The target is the glycine cleavage system H protein from Mycoplasmatota.

Target sequence: MKKVINYLVLEKQENSNNYYLRLTAEMQDDIGTVGYVQFKNTDKKDFQKDDVFLALEASKAILTLKMPLDATVVEWNQQIIENPELISSADQNNNWIMILTNIDKKTFDSLEDF

Starting binder sequence: DPAASMRLYRVEVWRRDPKTGERTLIGSAIAPEVPASVSDAEARARLERYYLDLAREYAPPDVELEVRVIFLREIAQ

The predicted pose of the binder on its target:
């Protein structure tokens, strides 16, 4: 099940309370080729809405990404750190930014369907 | 000289845990090409300053960040 918040997509994993977080395909196109990524606030796992979690620099944009809702980070995608261009690719296996959990059910259910 | 070359660098951003000393790679870049007329030392200093400034945006003042600049290759034109 996928939900949209602004330029982000949350995808609930099967048989799990974990979620992939990705850029929307429109945002991936809008920013172009990503040359720099840096995870922010990596010393904590519990994030509140609007906490900064990522900075990126791309050919068409420079962005600071903020957490779209309260969540806990399970895993940061090491592949996009090693290869920043993956974040704006269509490859669903590698373009995810992080895995999240502890998302409030009412909050998730209220999001716009993808 | 029209045969002037460019240098290509990778930049890595690391965070150091102040308690354990453990370093974690938290970001990276392939930096914009630098003219070979700029010395390697000056190129590294410019890239380190630029990416350290980016890395410190929204970072707590006490976070320990290190920028590592890695020469990749010299390229023609």
């Amino acid at each position: 099940m996928k939900k949209v918040i602004n330029y982000l997509v949350l995808e609930k994993q099967e048989n799990s309370n974990n979620y992939y977080l990705r850029l929307t395909a429109e945002m991936q196109d809008d920013i172009g080729t990503v040359g720099y990524v840096q995870f922010k606030n990596t010393d904590k796992k519990d994030f509140q809405k609007d906490d900064v979690f990522l900075a990126l620099e791309a050919s068409k944009a420079i962005l600071t990404l903020k957490m779209p809702l309260d969540a806990t980070v399970v895993e940061w995608n090491q592949q996009i750190i090693e290869n920043p261009e993956l974040i704006s690719s269509a490859d669903q296996n590698n373009n995810w930014i992080m895995i999240l959990t502890n998302i409030d059910k009412k909050t998730f259910d209220s999001l716009e369907d993808f | 000289d029209p045969a002037a070359s460019m240098r290509l660098y990778r930049v890595e951003v690391w965070r150091r845990d102040p308690k354990t000393g453990e370093r974690t790679l938290i970001g990276s870049a392939i930096a914009p090409e630098v003219p070979a007329s700029v010395s390697d030392a000056e190129a590294r200093a410019r890239l380190e300053r630029y990416y350290l400034d980016l890395a410190r945006e929204y970072a707590p003042p006490d976070v320990e960040l290190e920028v590592r600049v890695i020469f990749l290759r010299e390229i023609a034109q």

All structures and binding effects described here were computed, and only experiments could confirm them.

## Variant 1: L25->Y

In the binder's second strand, L25 rested against target I81. Compared with the parent sequence (the best design so far, here the starting one), L25->Y gave a large predicted loss. The variant could not be placed reliably on the target, perhaps because a long, rigid ring did not fit where the flexible leucine had.

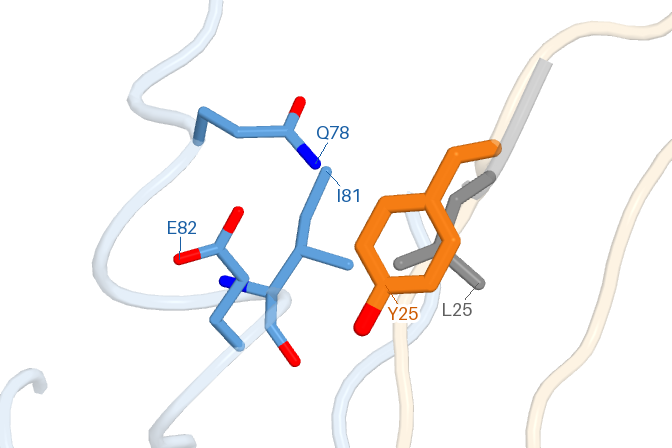
L25->Y overlaid on the parent's pose near target Q78, I81 and E82, with the old side chain gray, the new one orange and target residues blue. Here and below, any dashes link polar atoms that lie close in one sampled model; the discussion ignores those that don't recur across predictions.

## Variant 2: R15->N

Binder R15, in the first strand, hydrogen-bonded to target T42 and lay against D43. The substitution R15->N was expected to hurt, and no dependable binding pose emerged. Asparagine probably lacked the reach and positive charge that suited arginine to this acidic loop.

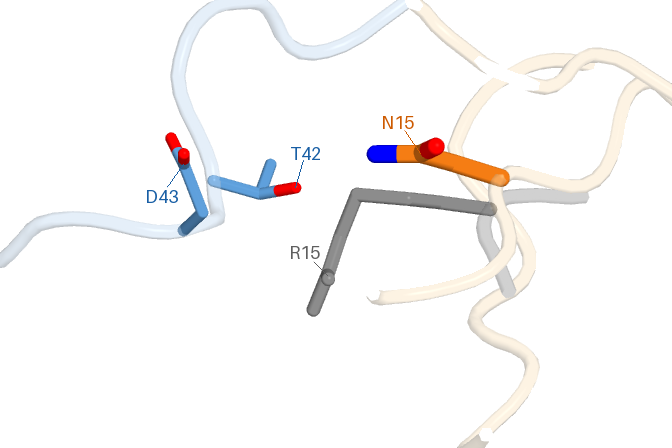
R15->N beside target T42 and D43.

## Variant 3: R15->S

R15->S put a small hydroxyl side chain in place of the same arginine next to target T42 and D43. It was computed to be unfavorable, with an uncertain pose. Two short, neutral replacements had now lost ground, suggesting that polarity alone was not enough here.

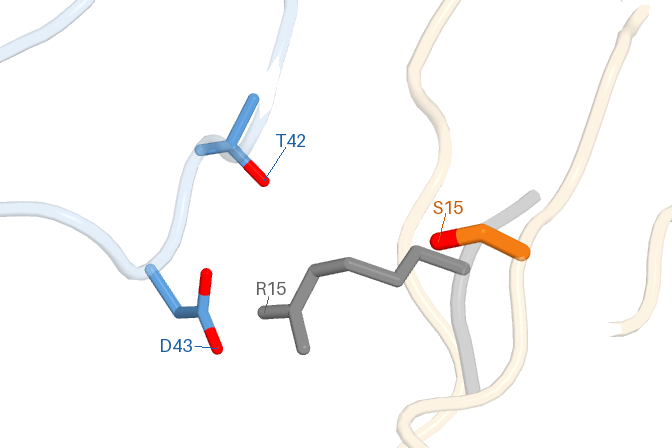
R15->S beside target T42 and D43.

## Variant 4: Y58->N

From a binder loop, Y58 touched target V52 and T64. Y58->N left predicted binding about the same and was not kept. Asparagine still met V52 but no longer T64, so the ring's extra contact apparently contributed little.

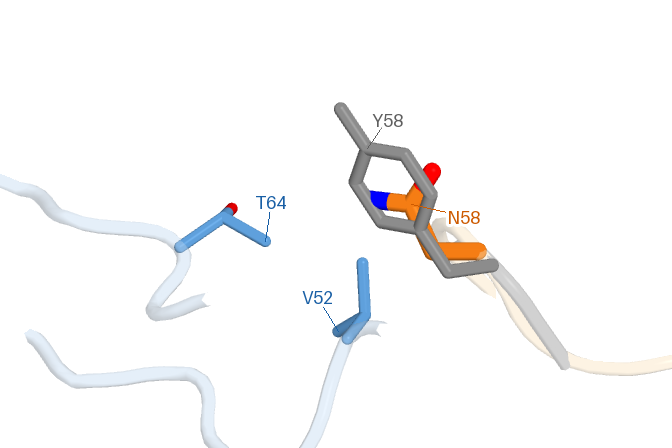
Y58->N with target V52 and T64.

## Variant 5: A29->V

The methyl group of A29, in the binder's second strand, sat against target Y36. A large predicted loss followed A29->V, and the arrangement of the complex became unclear. Valine usually suits strands, but its branches may have crowded Y36 and disturbed the backbone pairing of the neighboring binder residues.

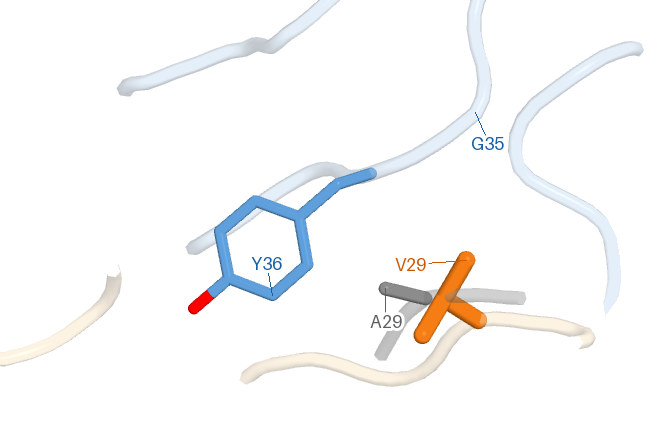
A29->V near target G35 and Y36.

## Variant 6: R10->Q + L25->M + A55->S

Binder R10, in the first strand, hydrogen-bonded to the backbone of target E82, and L25 touched I81. In the binder's helix, A55 made backbone hydrogen bonds to target Q38 and K40. Together, R10->Q + L25->M + A55->S were expected to hurt. No trustworthy pose was found, and the loss could not be assigned to any one substitution.

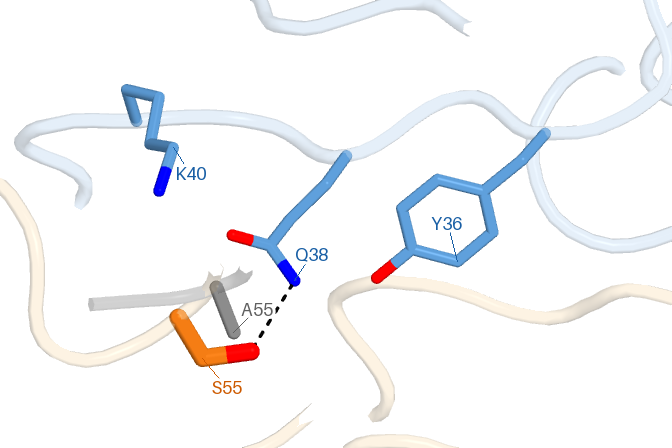
A55->S, one of the three substitutions, near target Y36, Q38 and K40.

## Variant 7: A29->N + Y50->H + A55->Y

In the parent, binder A29 touched target Y36, Y50 in the helix hydrogen-bonded to target E57, and the A55 backbone bonded to Q38 and K40. A29->N + Y50->H + A55->Y was computed to be strongly unfavorable, leaving the binder's placement unresolved. Enlarging two interface alanines may have caused crowding, though the three effects could not be separated.

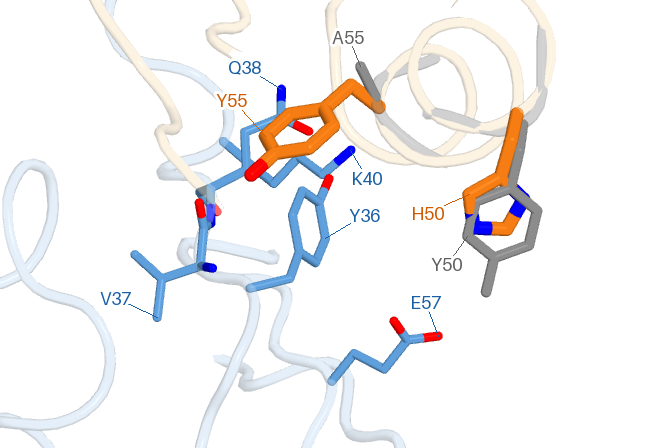
A55->Y and Y50->H overlaid on the parent's pose, with target Y36, V37, Q38, K40 and E57.

## Variant 8: I30->N

Binder I30, in the second strand, paired its backbone with target G35. I30->N produced a predicted gain and became the parent sequence. Asparagine preserved that pairing, added a hydrogen bond to the backbone of target E82 and touched P84. Its amide could satisfy a polar backbone group as isoleucine's hydrocarbon could not, which likely contributed.

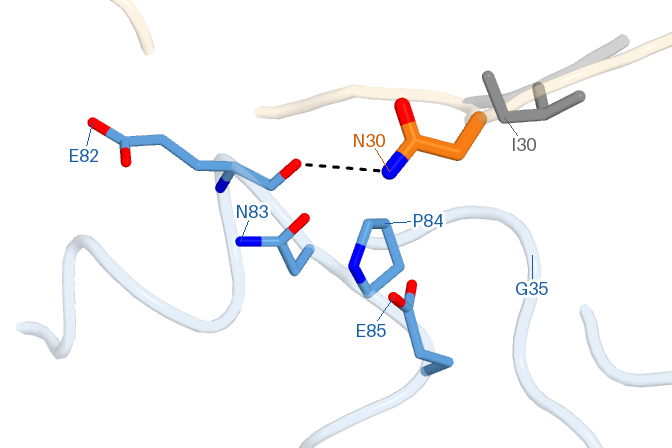
I30->N with target G35 and E82 through E85.

## Variant 9: N30->Y

Binder N30 now contacted target G35, E82 and P84. For N30->Y, the result was a predicted loss. Only the backbone pairing with G35 survived, as with isoleucine. Tyrosine can also form hydrogen bonds, but its hydroxyl probably lay too far out to replace the compact amide.

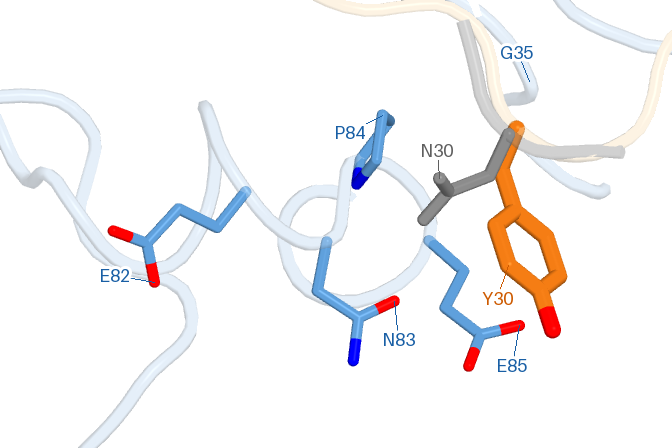
N30->Y with target G35 and E82 through E85.

## Variant 10: A55->Y

A55->Y was tried alone, at the helix position whose backbone bonded to target Q38 and K40. It was expected to hurt severely, and the model did not settle on a credible complex. Backbone bonds require a close approach, which a bulky ring plausibly prevented. This substitution could have been enough to explain variant 7, although its two companions remained untested alone.

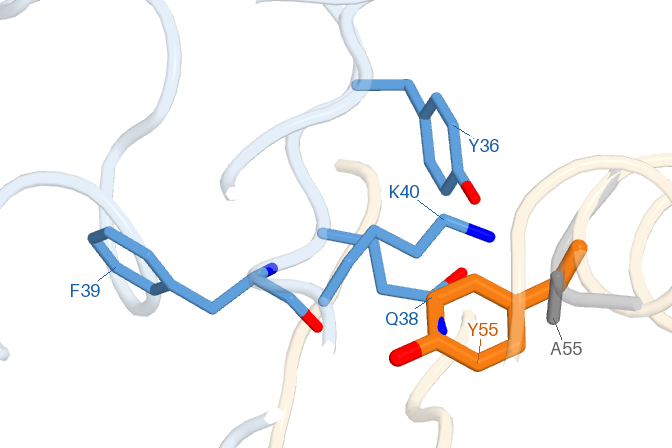
A55->Y overlaid on the parent's pose near target Y36, Q38, F39 and K40.

## Variant 11: I26->V

In the binder's second strand, I26 paired its backbone with target F39 and touched Q38 and T42. I26->V was computed to be favorable and was carried forward with N30.

Valine kept the F39 pairing and the T42 contact but lost Q38. Elsewhere, binder V13 gained contact with Q38 and S28 with I81, while A55 lost its bond to Q38. Removing one carbon may have let the strands settle together while preserving a branched, strand-friendly shape.

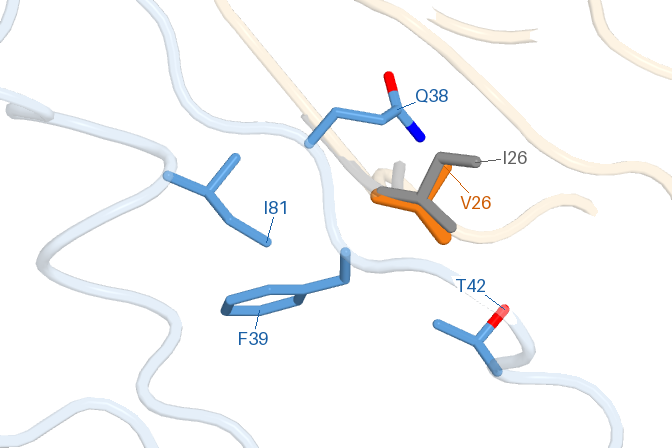
I26->V with target Q38, F39, T42 and I81.

## Variant 12: L54->I

Binder L54, in the helix, leaned against target Y36 and made a backbone hydrogen bond to K40. L54->I brought a predicted loss. Both interactions persisted, so the contacts did not explain it. One possibility is that isoleucine, branching closer to the backbone, suited the helix less well.

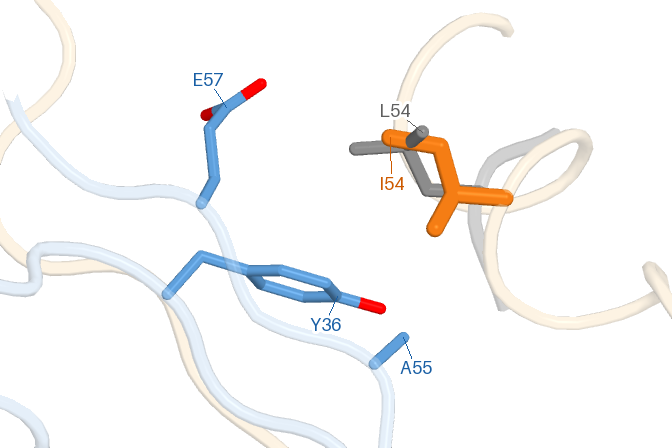
L54->I with target residues Y36, A55 and E57.

## Variant 13: G27->S + L54->E + E57->Q

Binder G27, in the second strand, only grazed target V37, Q38 and I81. L54 touched Y36, and both L54 and the binder's loop residue E57 made backbone bonds to target K40. G27->S + L54->E + E57->Q led to a large predicted loss, with no well-defined pose. A new side chain between the strands or a charge against Y36 could have been responsible, but neither was isolated.

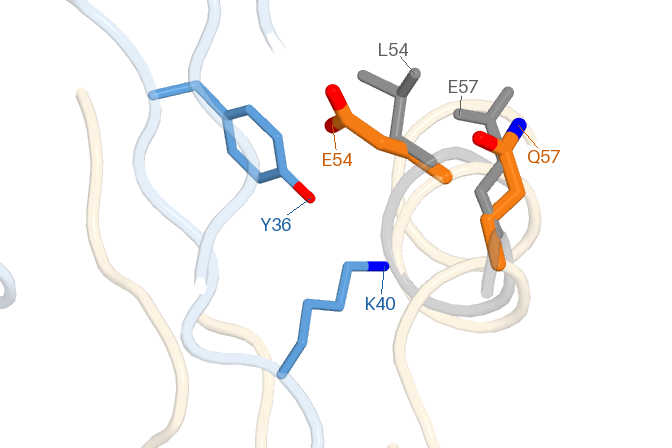
L54->E and E57->Q overlaid on the parent's pose near target Y36 and K40.

## Variant 14: E57->W

Binder E57 engaged target K40 through its backbone. The substitution E57->W was computed to be unfavorable. That bond remained, but binder S28 lost its packing against target I81, and N30 lost its bond to E82. The large indole may have shifted the binder enough to loosen these more distant contacts.

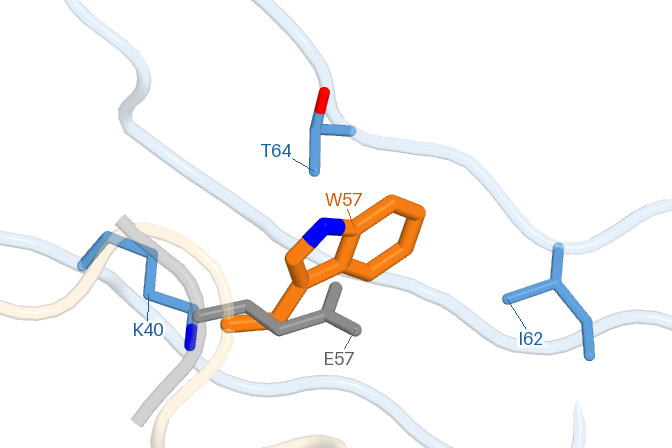
Binder E57->W with target K40, I62 and T64.

## Variant 15: R46->E + A59->E + L65->F

Binder R46 in the helix, A59 in a loop and L65 in the third strand had no consistent contact with the target. R46->E + A59->E + L65->F was expected to help, and all three entered the parent sequence.

E59 lay against target K40 and hydrogen-bonded to the N41 backbone, F65 brushed Q38, and E46 still made no steady contact. Binder R15 traded its T42 hydrogen bond for a salt bridge with D43. V26 and A55 regained their contacts with Q38, while V13 lost its own. A glutamate beside a lysine was a plausible source of the gain, but no substitution could be credited alone.

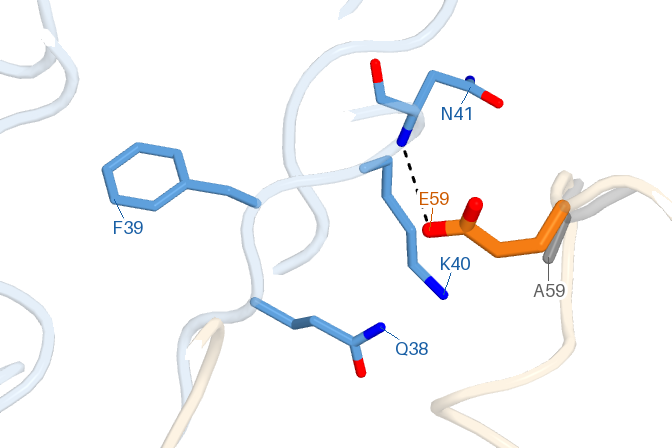
A59->E, one of the three substitutions, with target Q38, F39, K40 and N41.

## Variant 16: Y50->R

Binder Y50 lay against target E57 and hydrogen-bonded to it. With Y50->R, the computed effect was roughly neutral, and the parent stayed. Arginine formed a salt bridge with the same glutamate, apparently exchanging one adequate interaction for another. Charge pairs often add little because both partners must give up contact with water.

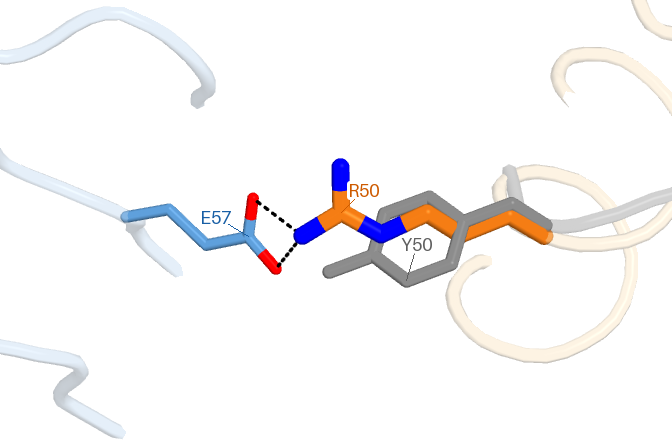
Y50->R beside target E57.

## Variant 17: Y58->D

In this parent, binder Y58 touched target V52 and T64 and made a backbone bond to N41. Y58->D made no appreciable predicted difference and was not adopted. Aspartate kept the N41 bond and the V52 contact but lost T64. As with asparagine, the ring seemed dispensable.

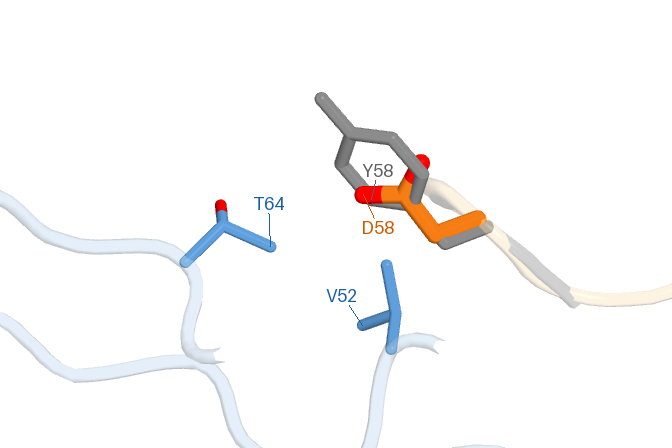
Y58->D with target V52 and T64.

## Variant 18: K19->E

K19 sat in a binder loop with no lasting target contact. Predicted binding was essentially unchanged by K19->E, so lysine was retained. Glutamate made no steady contact either, which probably explained why reversing the charge mattered so little.

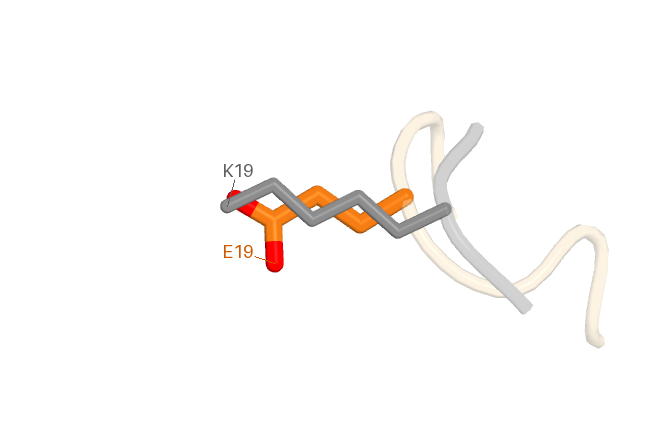
K19->E, with no target residue close enough to be drawn.

## What the predictions favor

The best design was variant 15, carrying I26->V + I30->N + R46->E + A59->E + L65->F. It showed a large predicted gain over the start and a confidently modelled interface.

Final binder sequence: DPAASMRLYRVEVWRRDPKTGERTLVGSANAPEVPASVSDAEARAELERYYLDLAREYEPPDVEFEVRVIFLREIAQ

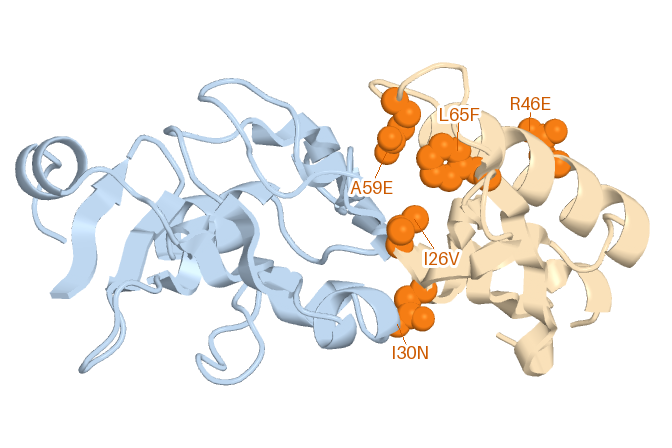
The final complex, with the target pale blue, the binder pale orange and side chains that differ from the start shown as orange spheres.

The predictions favor a binder strand paired closely with the target's, joining the backbones of binder V26, S28 and N30 to target F39, V37 and G35. Modest side chains suited this strand: leucine at 25 against target I81, valine at 26, alanine at 29 against Y36, and asparagine at 30 beside P84. The N30 bond to E82 was not evident in the final model, where binder R10 bonded to the backbones of target I81 and E82.

Around this strand, the predictions favor a long, positive side chain at binder 15 for target D43, leucine at 54 against Y36, and a small residue at 55. Binder 54, 55 and 57 all offered backbone bonds to target K40. E59 joined them beside that lysine, though its benefit was seen only in combination. Binder 50 accepted either tyrosine or arginine as a partner for target E57, and positions 58 and 19 tolerated the changes tried.

The predictions argue most strongly against added bulk at binder 25, 29 and 55. They also disfavor short, neutral residues at 15, tyrosine at 30, isoleucine at 54 and tryptophan at 57.